Client: A loop asparagine, with several antibody side chains gathered around it, marks this site on the cystatin fetuin-A-type domain of pig alpha-2-HS-glycoprotein.

The target sequence is: KVCPNCPLLAPLNDSRVVHAAESALAAFNAQSNGSYLQLVEISRAQLVPLSASVSVEFAVAVTDCVAKEAYSPTKCNLLVEKQYGFCKGTVTAKVNEEDVAVTCTVFQTQPV

The starting antibody Fv is: VH: QITLKESGPTLVKPTQTLTLTCTVSGFSLTDYNVHWIRQPPGKALEWLGVIYRSGGKYYNAAFMSRLTITKDNSKNQVVLTMNNMDPVDTATYYCARLARKRLKFDYWGQGTLVTVSS VL: DIQMTQSPSSLSASVGDRVTITCKASQDINNNLAWYQQKPGKAPKLLIYDASSRYTGVPDRFSGSGYGTDFTFTISSLQPEDIATYFCQQLYNLPLTFGQGTKLEIK

This is the structural model for those sequences.
């Protein structure tokens, strides 16, 4: 018997998972006053069928662009000293749109 | 002029996979959501799923195990794939556009009848 | 899932008659309801959205009303070209669901 509200682990290369990560990151960058972040790697994904939701966890890298000024992400370069972060996002299906919730944390320089 | 047109095979054998293409004109798939809806002969319309302008997808739970919707924005094409067809899947299949500001399906394709028989 | 129940399932009326069709939702859908006309072999044609708003180019004789769970579609003066099946659709929640239709015939 299928548990209708239980999260189901999803393949990380599933097009729905990739879309969810890209949408969450785009939403974060659009509201950010900081540096533009690029997707590095999706680390976890879950589908919740009855809630119409895809949840994703992914790593990001800081670029040399300012997020609110970056309109061409392919022109942004990673920082010479690499700086990374981690994001969690949820994309929920609605009748006329998708709702996107996202939080991201950029890591400070790692202790040695 | 805004149009949607469904194309694909009209006869499919049980267990085979159905692939239908909705070709749109007069609007961009980056601006509008497209839904797939079917109507068995003499019966009510059944909603199958949506592909959002963003590329996201959501399927009716009754079909989600065998249904895939994809699109190619540059080719103005939305593709429905349904595995393991059964005679009960005999229906006219429509693609339809959801309007941006109000909840309404303002444009529908003409529909294509798909018959599933052995 | 939200069930949409129409009545009557079929209806015979004369040209000039006032025709009324009802649609009931199994739960509150506010005004997120549309009415369609479908002629044999053709795709549905949108007539009414948001329960009472007439779509562009739709004649004044077609109207809709209702809110919540009970909705009414009216043709004020039936014309010969109005032979069709009419059905409602809720657009409140996924999955989207449709009424079973009312087949309208002219005597």
């Amino acid at each position: 018997k299928v548990c209708p509200n239980c999260p189901l682990l999803a393949p990380l290369n599933d097009s729905r998972v990739v879309h969810a990560a890209e949408s969450a990151l785009a939403a974060f960058n659009a509201q950010s006053n900081g540096s533009y972040l690029q997707l590095v790697e999706i680390s976890r994904a879950q589908l919740v069928p009855l809630s119409a939701s895809v949840s994703v966890e992914f790593a990001v890298a800081v670029t040399d662009c300012v997020a609110k000024e970056a309109y061409s992400p392919t022109k942004c370069n990673l920082l010479v000293e690499k700086q990374y972060g981690f994001c969690k996002g949820t994309v929920t299906a609605k009748v006329n749109e998708e709702d996107v919730a996202v939080t991201c944390t950029v890591f400070q320089t790692q202790p040695v | 002029q805004i149009t949607l047109k469904e194309s694909g095979p009209t006869l499919v054998k049980p267990t085979q996979t159905l692939t239908l293409t909705c070709t749109v004109s007069g609007f961009s798939l980056t601006d509008y959501n497209v839904h797939w809806i079917r109507q068995p002969p003499g019966k009510a319309l059944e909603w199958l799923g949506v592909i959002y302008r963003s590329g996201g997808k959501y399927y009716n739970a009754a079909f989600m195990s065998r249904l895939t919707i994809t699109k190619d924005n540059s080719k103005n094409q939305v593709v429905l794939t349904m595995n393991n067809m059964d005679p009960v899947d005999t229906a006219t299949y429509y693609c339809a556009r959801l309007a941006r500001k109000r909840l309404k399906f303002d444009y529908w394709g003409q529909g294509t009848l798909v018959t599933v028989s052995s | 899932d939200i069930q949409m129940t129409q009545s009557p399932s079929s209806l015979s009326a004369s040209v000039g008659d006032r025709v009324t069709i009802t649609c009931k939702a199994s739960q509150d859908i506010n005004n997120n309801l549309a009415w369609y006309q479908q002629k044999p072999g053709k795709a549905p044609k949108l007539l009414i959205y948001d329960a009472s708003s007439r779509y562009t180019g739709v004649p004044d004789r077609f109207s809709g009303s209702g809110y919540g769970t009970d909705f009414t579609f009216t043709i004020s003066s039936l014309q010969p070209e109005d032979i069709a099946t009419y059905f409602c659709q809720q657009l409140y929640n996924l999955p989207l669901t449709f009424g079973q239709g009312t087949k309208l015939e002219i005597k």

Consultant: That is N96, in the target's K94 to E97 loop. Binder residues carry HC or LC for heavy or light chain, and unprefixed residues are the target's. Numbering runs sequentially along each chain. Every structure and binding outcome here is computed rather than measured.

Client: Does the HC G56K variant lose affinity for the target?

Consultant: Yes, predicted affinity falls sharply. HC G56, in CDR-H2, hydrogen-bonds to H19 through its backbone, and with lysine there the antibody has no reliable placement. The position may need glycine's small size or flexibility.

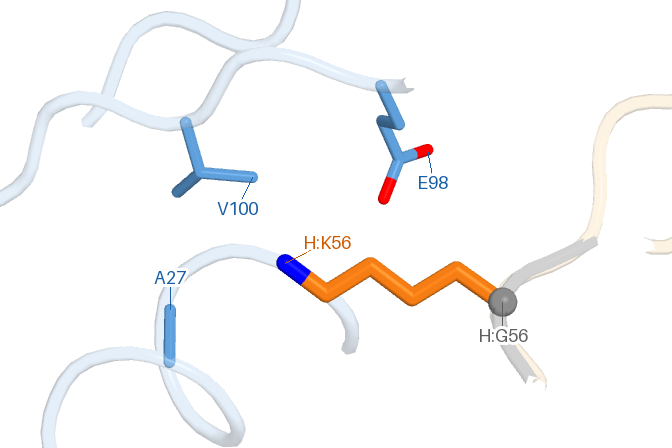
HC G56K with the old binder overlaid on the new pose, showing the old residue in gray, the new in orange, and target A27, E98 and V100 in blue. In every panel, a dashed line is a polar contact in that particular model; the text counts only contacts that most of the models share.

Client: Is HC K57E going to bind the target worse?

Consultant: No, it is predicted to bind better, and becomes the current lead. The lysine grazes S15 and E98, while glutamate grazes S15 and R16 on a target helix. Removing a positive charge near R16 plausibly helps.

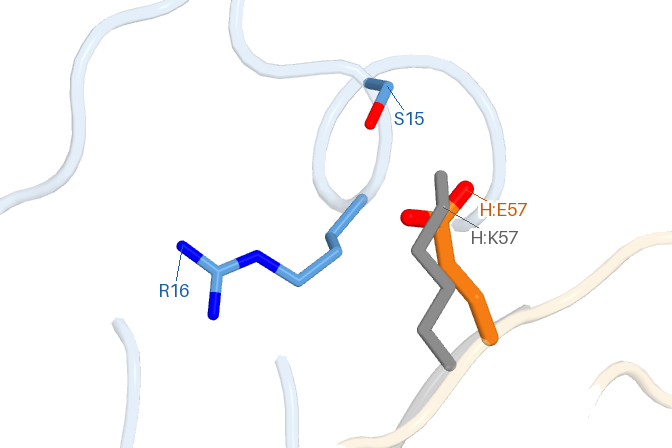
HC K57E beside target S15 and R16.

Client: Does HC E57M push affinity up or down?

Consultant: Neither direction, the predictions suggest, so glutamate stays. Methionine keeps light contact with S15 and R16 and also brushes H19 and E98. Since a neutral residue serves, losing the lysine probably matters more than gaining a negative charge.

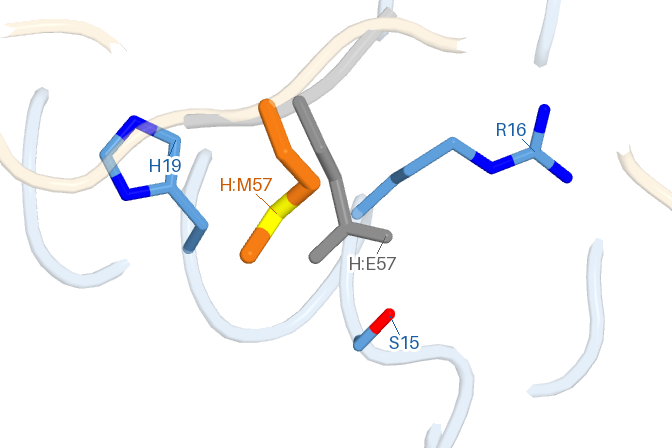
HC E57M with target S15, R16 and H19.

Client: How do HC Y52E, HC S54T and LC Y92N together change affinity?

Consultant: They lower predicted affinity greatly. In the current lead, HC Y52 lies against A93, E97 and E98 and hydrogen-bonds to the K94 backbone, HC S54 bonds to E98, and LC Y92 skims V95. The variant has no convincing binding mode. I suspect the swap of a ring for a carboxylate beside two glutamates, but this trial cannot isolate it.

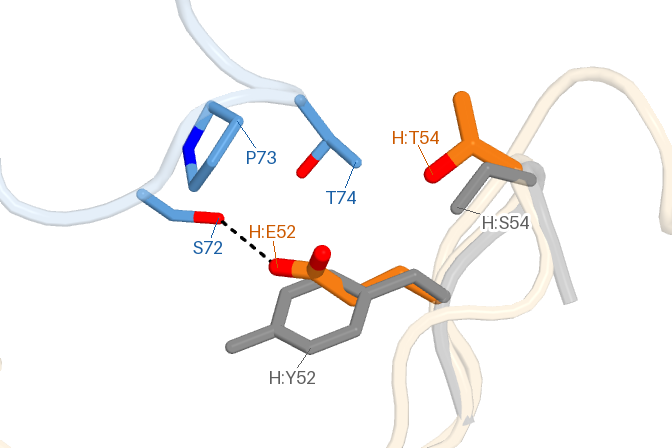
HC Y52E and S54T, old binder overlaid on the new pose, with target S72, P73 and T74.

Client: Choose one label for HC S54L, L98P and L103F together: beneficial, detrimental, or neutral.

Consultant: Neutral, as modelled, so the current lead stands. HC L54 gives up the hydrogen bond to E98. In CDR-H3, HC P98 loses most of leucine's contact with V95 and N96, while HC F103 reaches both. New hydrogen bonds to N96 and the P49 backbone may offset the losses.

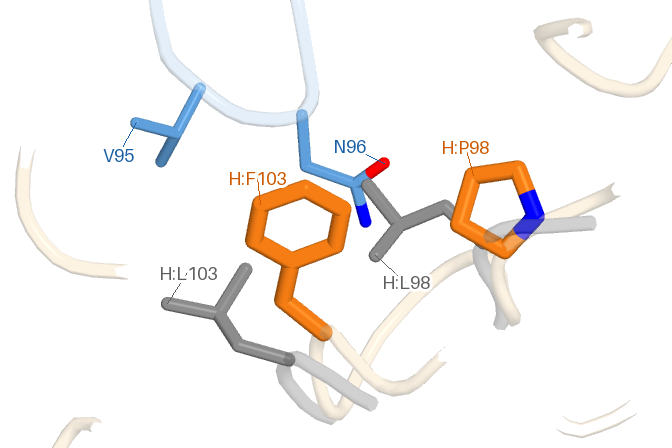
HC L103F and L98P with target V95 and N96.

Client: Is HC G56S an upgrade?

Consultant: No, a predicted downgrade. Serine hydrogen-bonds to E98, but HC S54 loses its own bond there, and the backbone bond to H19 passes to HC E57. Even a small side chain seems to shift how CDR-H2 sits.

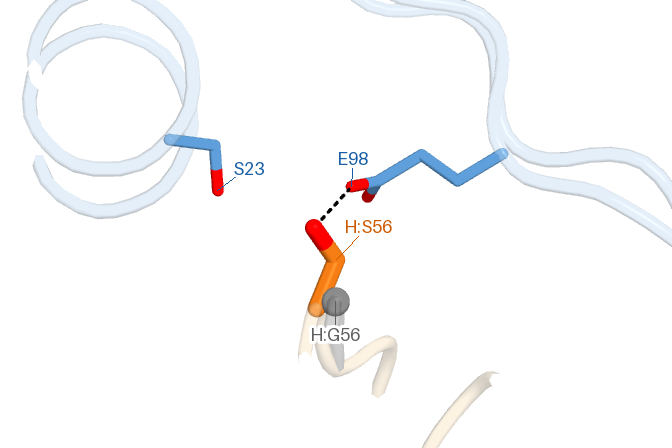
HC G56S, old binder overlaid on the new pose, with target S23 and E98.

Client: Does a variant with HC Y52K, E57D and Y58W lose affinity?

Consultant: Yes, the computed loss is large, and no dependable complex emerges. Two tyrosines that rest on the target change at once, including HC Y58 against A52 and A93. Lysine lacks a flat face and tryptophan may be too bulky, though no single substitution can be blamed.

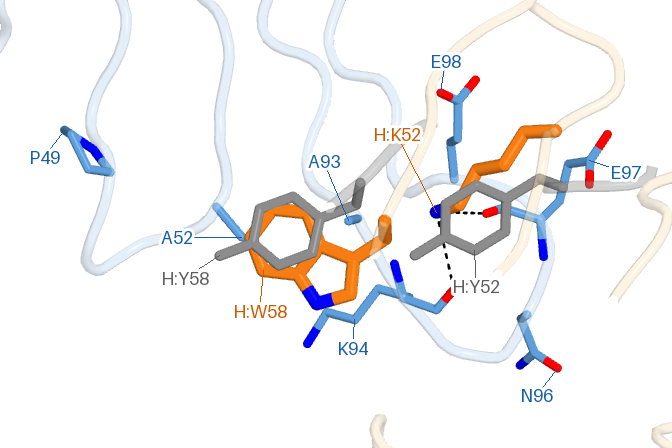
HC Y52K and Y58W with target A52, A93, E97 and E98.

Client: Will HC Y52F, Y58S and L98Y together bind worse?

Consultant: Yes, slightly worse in the prediction. HC F52 keeps the ring contacts and adds N96, but cannot bond to the K94 backbone. HC Y98 still covers V95 and N96, whereas little HC S58 hardly reaches A52 and A93, which may be the cost.

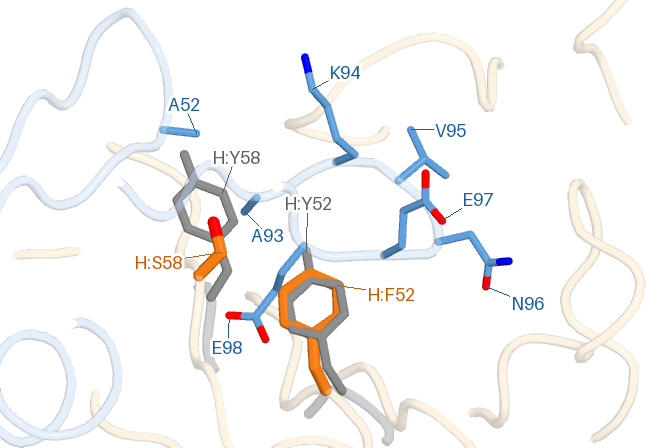
HC Y52F and Y58S with target A52 and A93 through E98.

Client: I'd welcome your opinion on whether HC G56Q, HC L103W and LC L96F push affinity up or down.

Consultant: Far down, by prediction, with no settled docking. The original leucines touch the target loop, HC L103 at N96 and LC L96 at V95. Larger rings might crowd it, but losing HC G56 could be enough, given the earlier substitutions there.

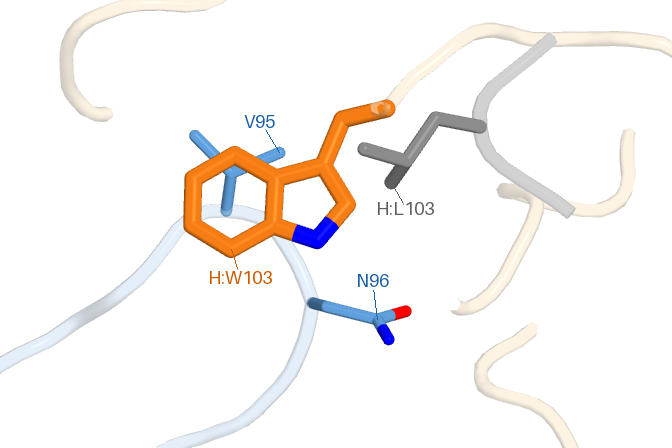
HC L103W with target V95 and N96.

Client: How does HC L98Y alone change affinity?

Consultant: It probably leaves predicted affinity unchanged, so leucine stays. Tyrosine keeps the contacts with V95 and N96 and adds a hydrogen bond to N96, but HC L103 loses its contact there. That looks like an even trade.

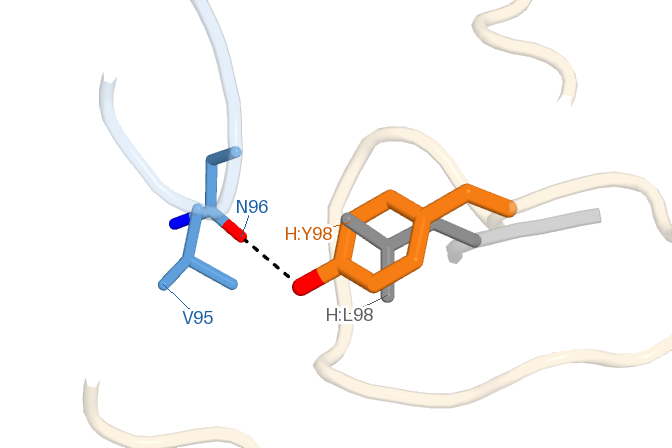
HC L98Y with target V95 and N96.

Client: Is combining HC Y52H, S54F and L98Y beneficial, detrimental, or neutral?

Consultant: Strongly detrimental in the model, which cannot place the antibody with confidence. HC L98Y is tolerated alone, so suspicion falls on CDR-H2. Histidine offers A93 a smaller, more polar ring, and phenylalanine puts bulk where serine bonds to E98.

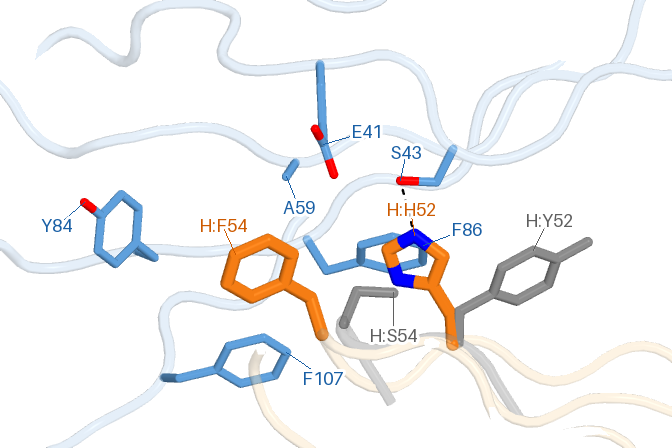
HC Y52H and S54F, old binder overlaid on the new pose, with target E41, Y84, F86 and F107.

Client: Is HC N33M an upgrade?

Consultant: No, more of a predicted sidegrade, and it is not kept. HC N33, in CDR-H1, hydrogen-bonds to the N96 backbone. Methionine leans against N96 instead, apparently compensating for the bond.

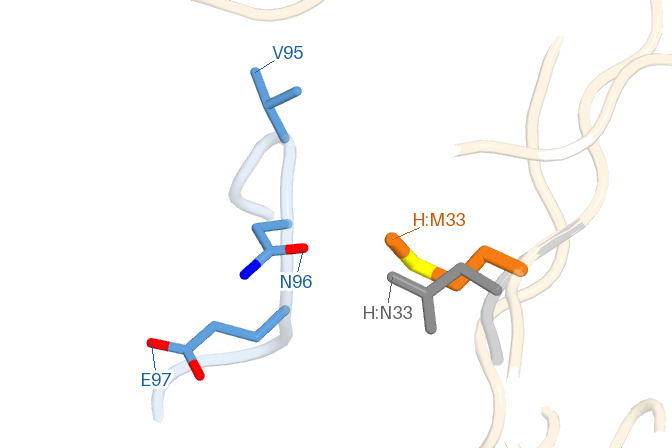
HC N33M with target V95, N96 and E97.

Client: Does HC S54T alone lose affinity?

Consultant: No, it gains predicted affinity and joins HC K57E in the current lead. Threonine preserves the hydrogen bond to E98, and HC Y58 now touches and bonds to E98 too, although LC L94 loses contact with A93 and K94. The extra methyl group may steady CDR-H2.

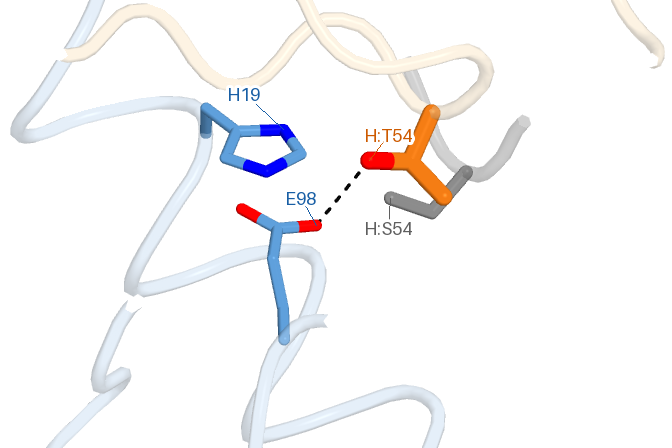
HC S54T with target H19 and E98.

Client: Is a variant with HC Y52F, HC R53Y and LC Y92N going to bind worse?

Consultant: No, better as computed, and all three enter the current lead. HC F52 trades the K94 backbone bond for contact with N96, HC Y53 replaces a salt bridge to E97 with a hydrogen bond, and LC N92 still only skims V95. HC N33 and the HC A99 backbone gain bonds to N96. A closer fit around that asparagine may explain the gain, but the credit belongs to the set.

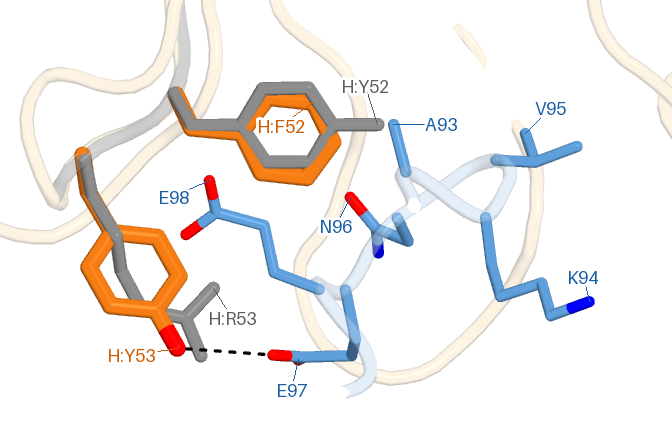
HC Y52F and R53Y with target A93 through E98.

Client: Does HC E57P move affinity up or down?

Consultant: Neither, it seems from the prediction, so glutamate remains. In the current lead it hydrogen-bonds to S15 and lies against R16. Proline keeps only the R16 contact, again suggesting that the negative charge is dispensable.

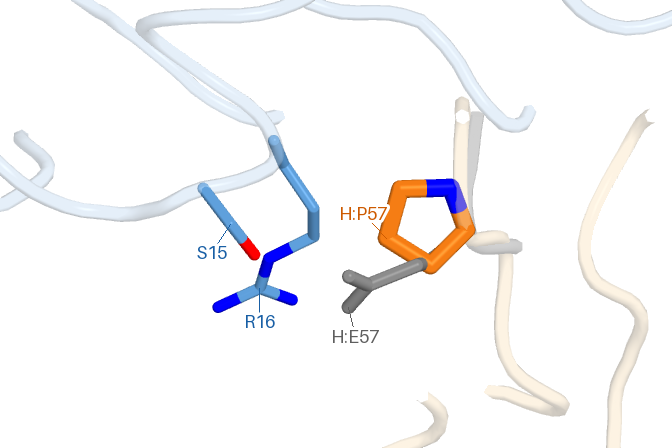
HC E57P with target S15 and R16.

Client: How do HC F52R, HC L103S and LC N93I change affinity?

Consultant: Expected affinity drops steeply, and no trustworthy arrangement appears. The variant removes both the ring against A93 and N96 through E98 and the leucine against V95 and N96. Those losses probably outweigh the change at LC N93, which only brushes V95.

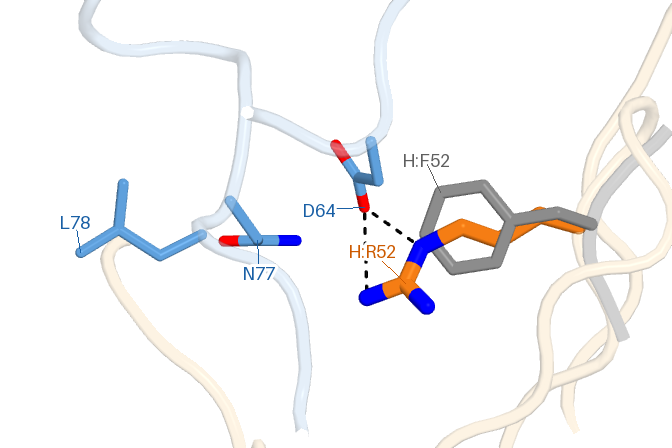
HC F52R, old binder overlaid on the new pose, with target D64, N77 and L78.

Client: Which label fits HC N33T: beneficial, detrimental, or neutral?

Consultant: Slightly detrimental, as predicted. Asparagine bonds to both the backbone and side chain of N96, while threonine makes no lasting contact, perhaps for lack of reach. The backbone bonds from HC A99 and HC R100 to N96 also disappear.

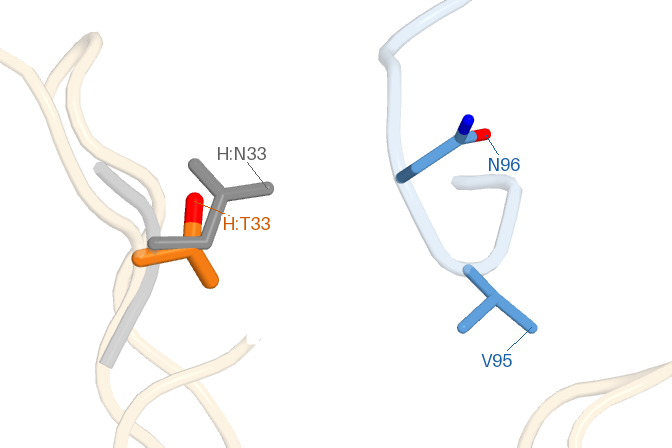
HC N33T with target V95 and N96.

Client: Is HC E57K an upgrade?

Consultant: No, a modelled downgrade. Lysine still bonds to S15 but loses the R16 contact, and hydrogen bonds to N96 are lost elsewhere. This fits the idea that R16 repels a positive neighbour.

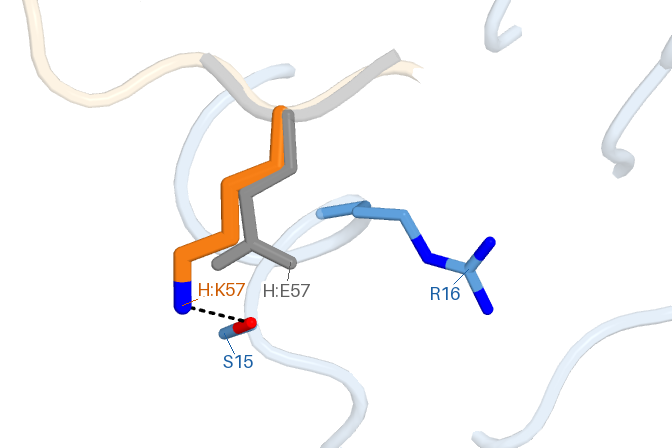
HC E57K with target S15 and R16.

Client: Which design comes out best overall?

Consultant: The one carrying HC Y52F, R53Y, S54T and K57E with LC Y92N. It is predicted to bind far better than the start, with moderate confidence in its interface.

Its sequence is: VH: QITLKESGPTLVKPTQTLTLTCTVSGFSLTDYNVHWIRQPPGKALEWLGVIFYTGGEYYNAAFMSRLTITKDNSKNQVVLTMNNMDPVDTATYYCARLARKRLKFDYWGQGTLVTVSS VL: DIQMTQSPSSLSASVGDRVTITCKASQDINNNLAWYQQKPGKAPKLLIYDASSRYTGVPDRFSGSGYGTDFTFTISSLQPEDIATYFCQQLNNLPLTFGQGTKLEIK

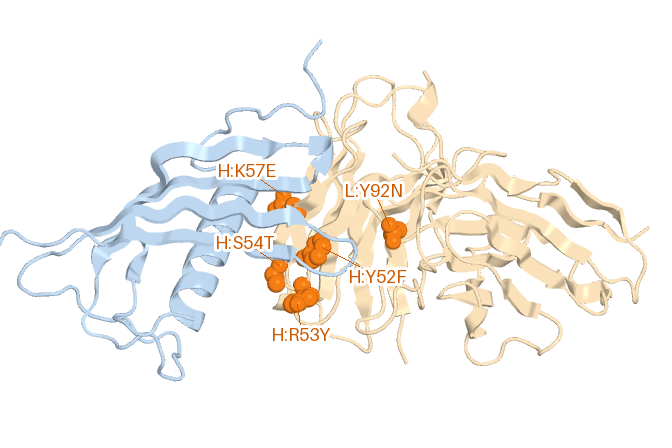
The whole final complex, with the target pale blue, the binder pale orange, and side chains that differ from the start as orange spheres.

Client: What does this target want from a binder?

Consultant: The predictions favor enclosing V95 and N96, with hydrophobic side chains at HC 98, HC 103, LC 94 and LC 96, and hydrogen bonds to N96 from HC N33 and the CDR-H3 backbone. Along A93, E97 and E98, they favor phenylalanine or tyrosine at HC 52, threonine at HC 54 and tyrosine at HC 58, though the evidence for those rings comes from combined substitutions.

They also favor glycine at HC 56, and accept glutamate, methionine or proline at HC 57. The things to avoid appear to be a side chain at HC 56, lysine beside R16, and charged residues or histidine at HC 52.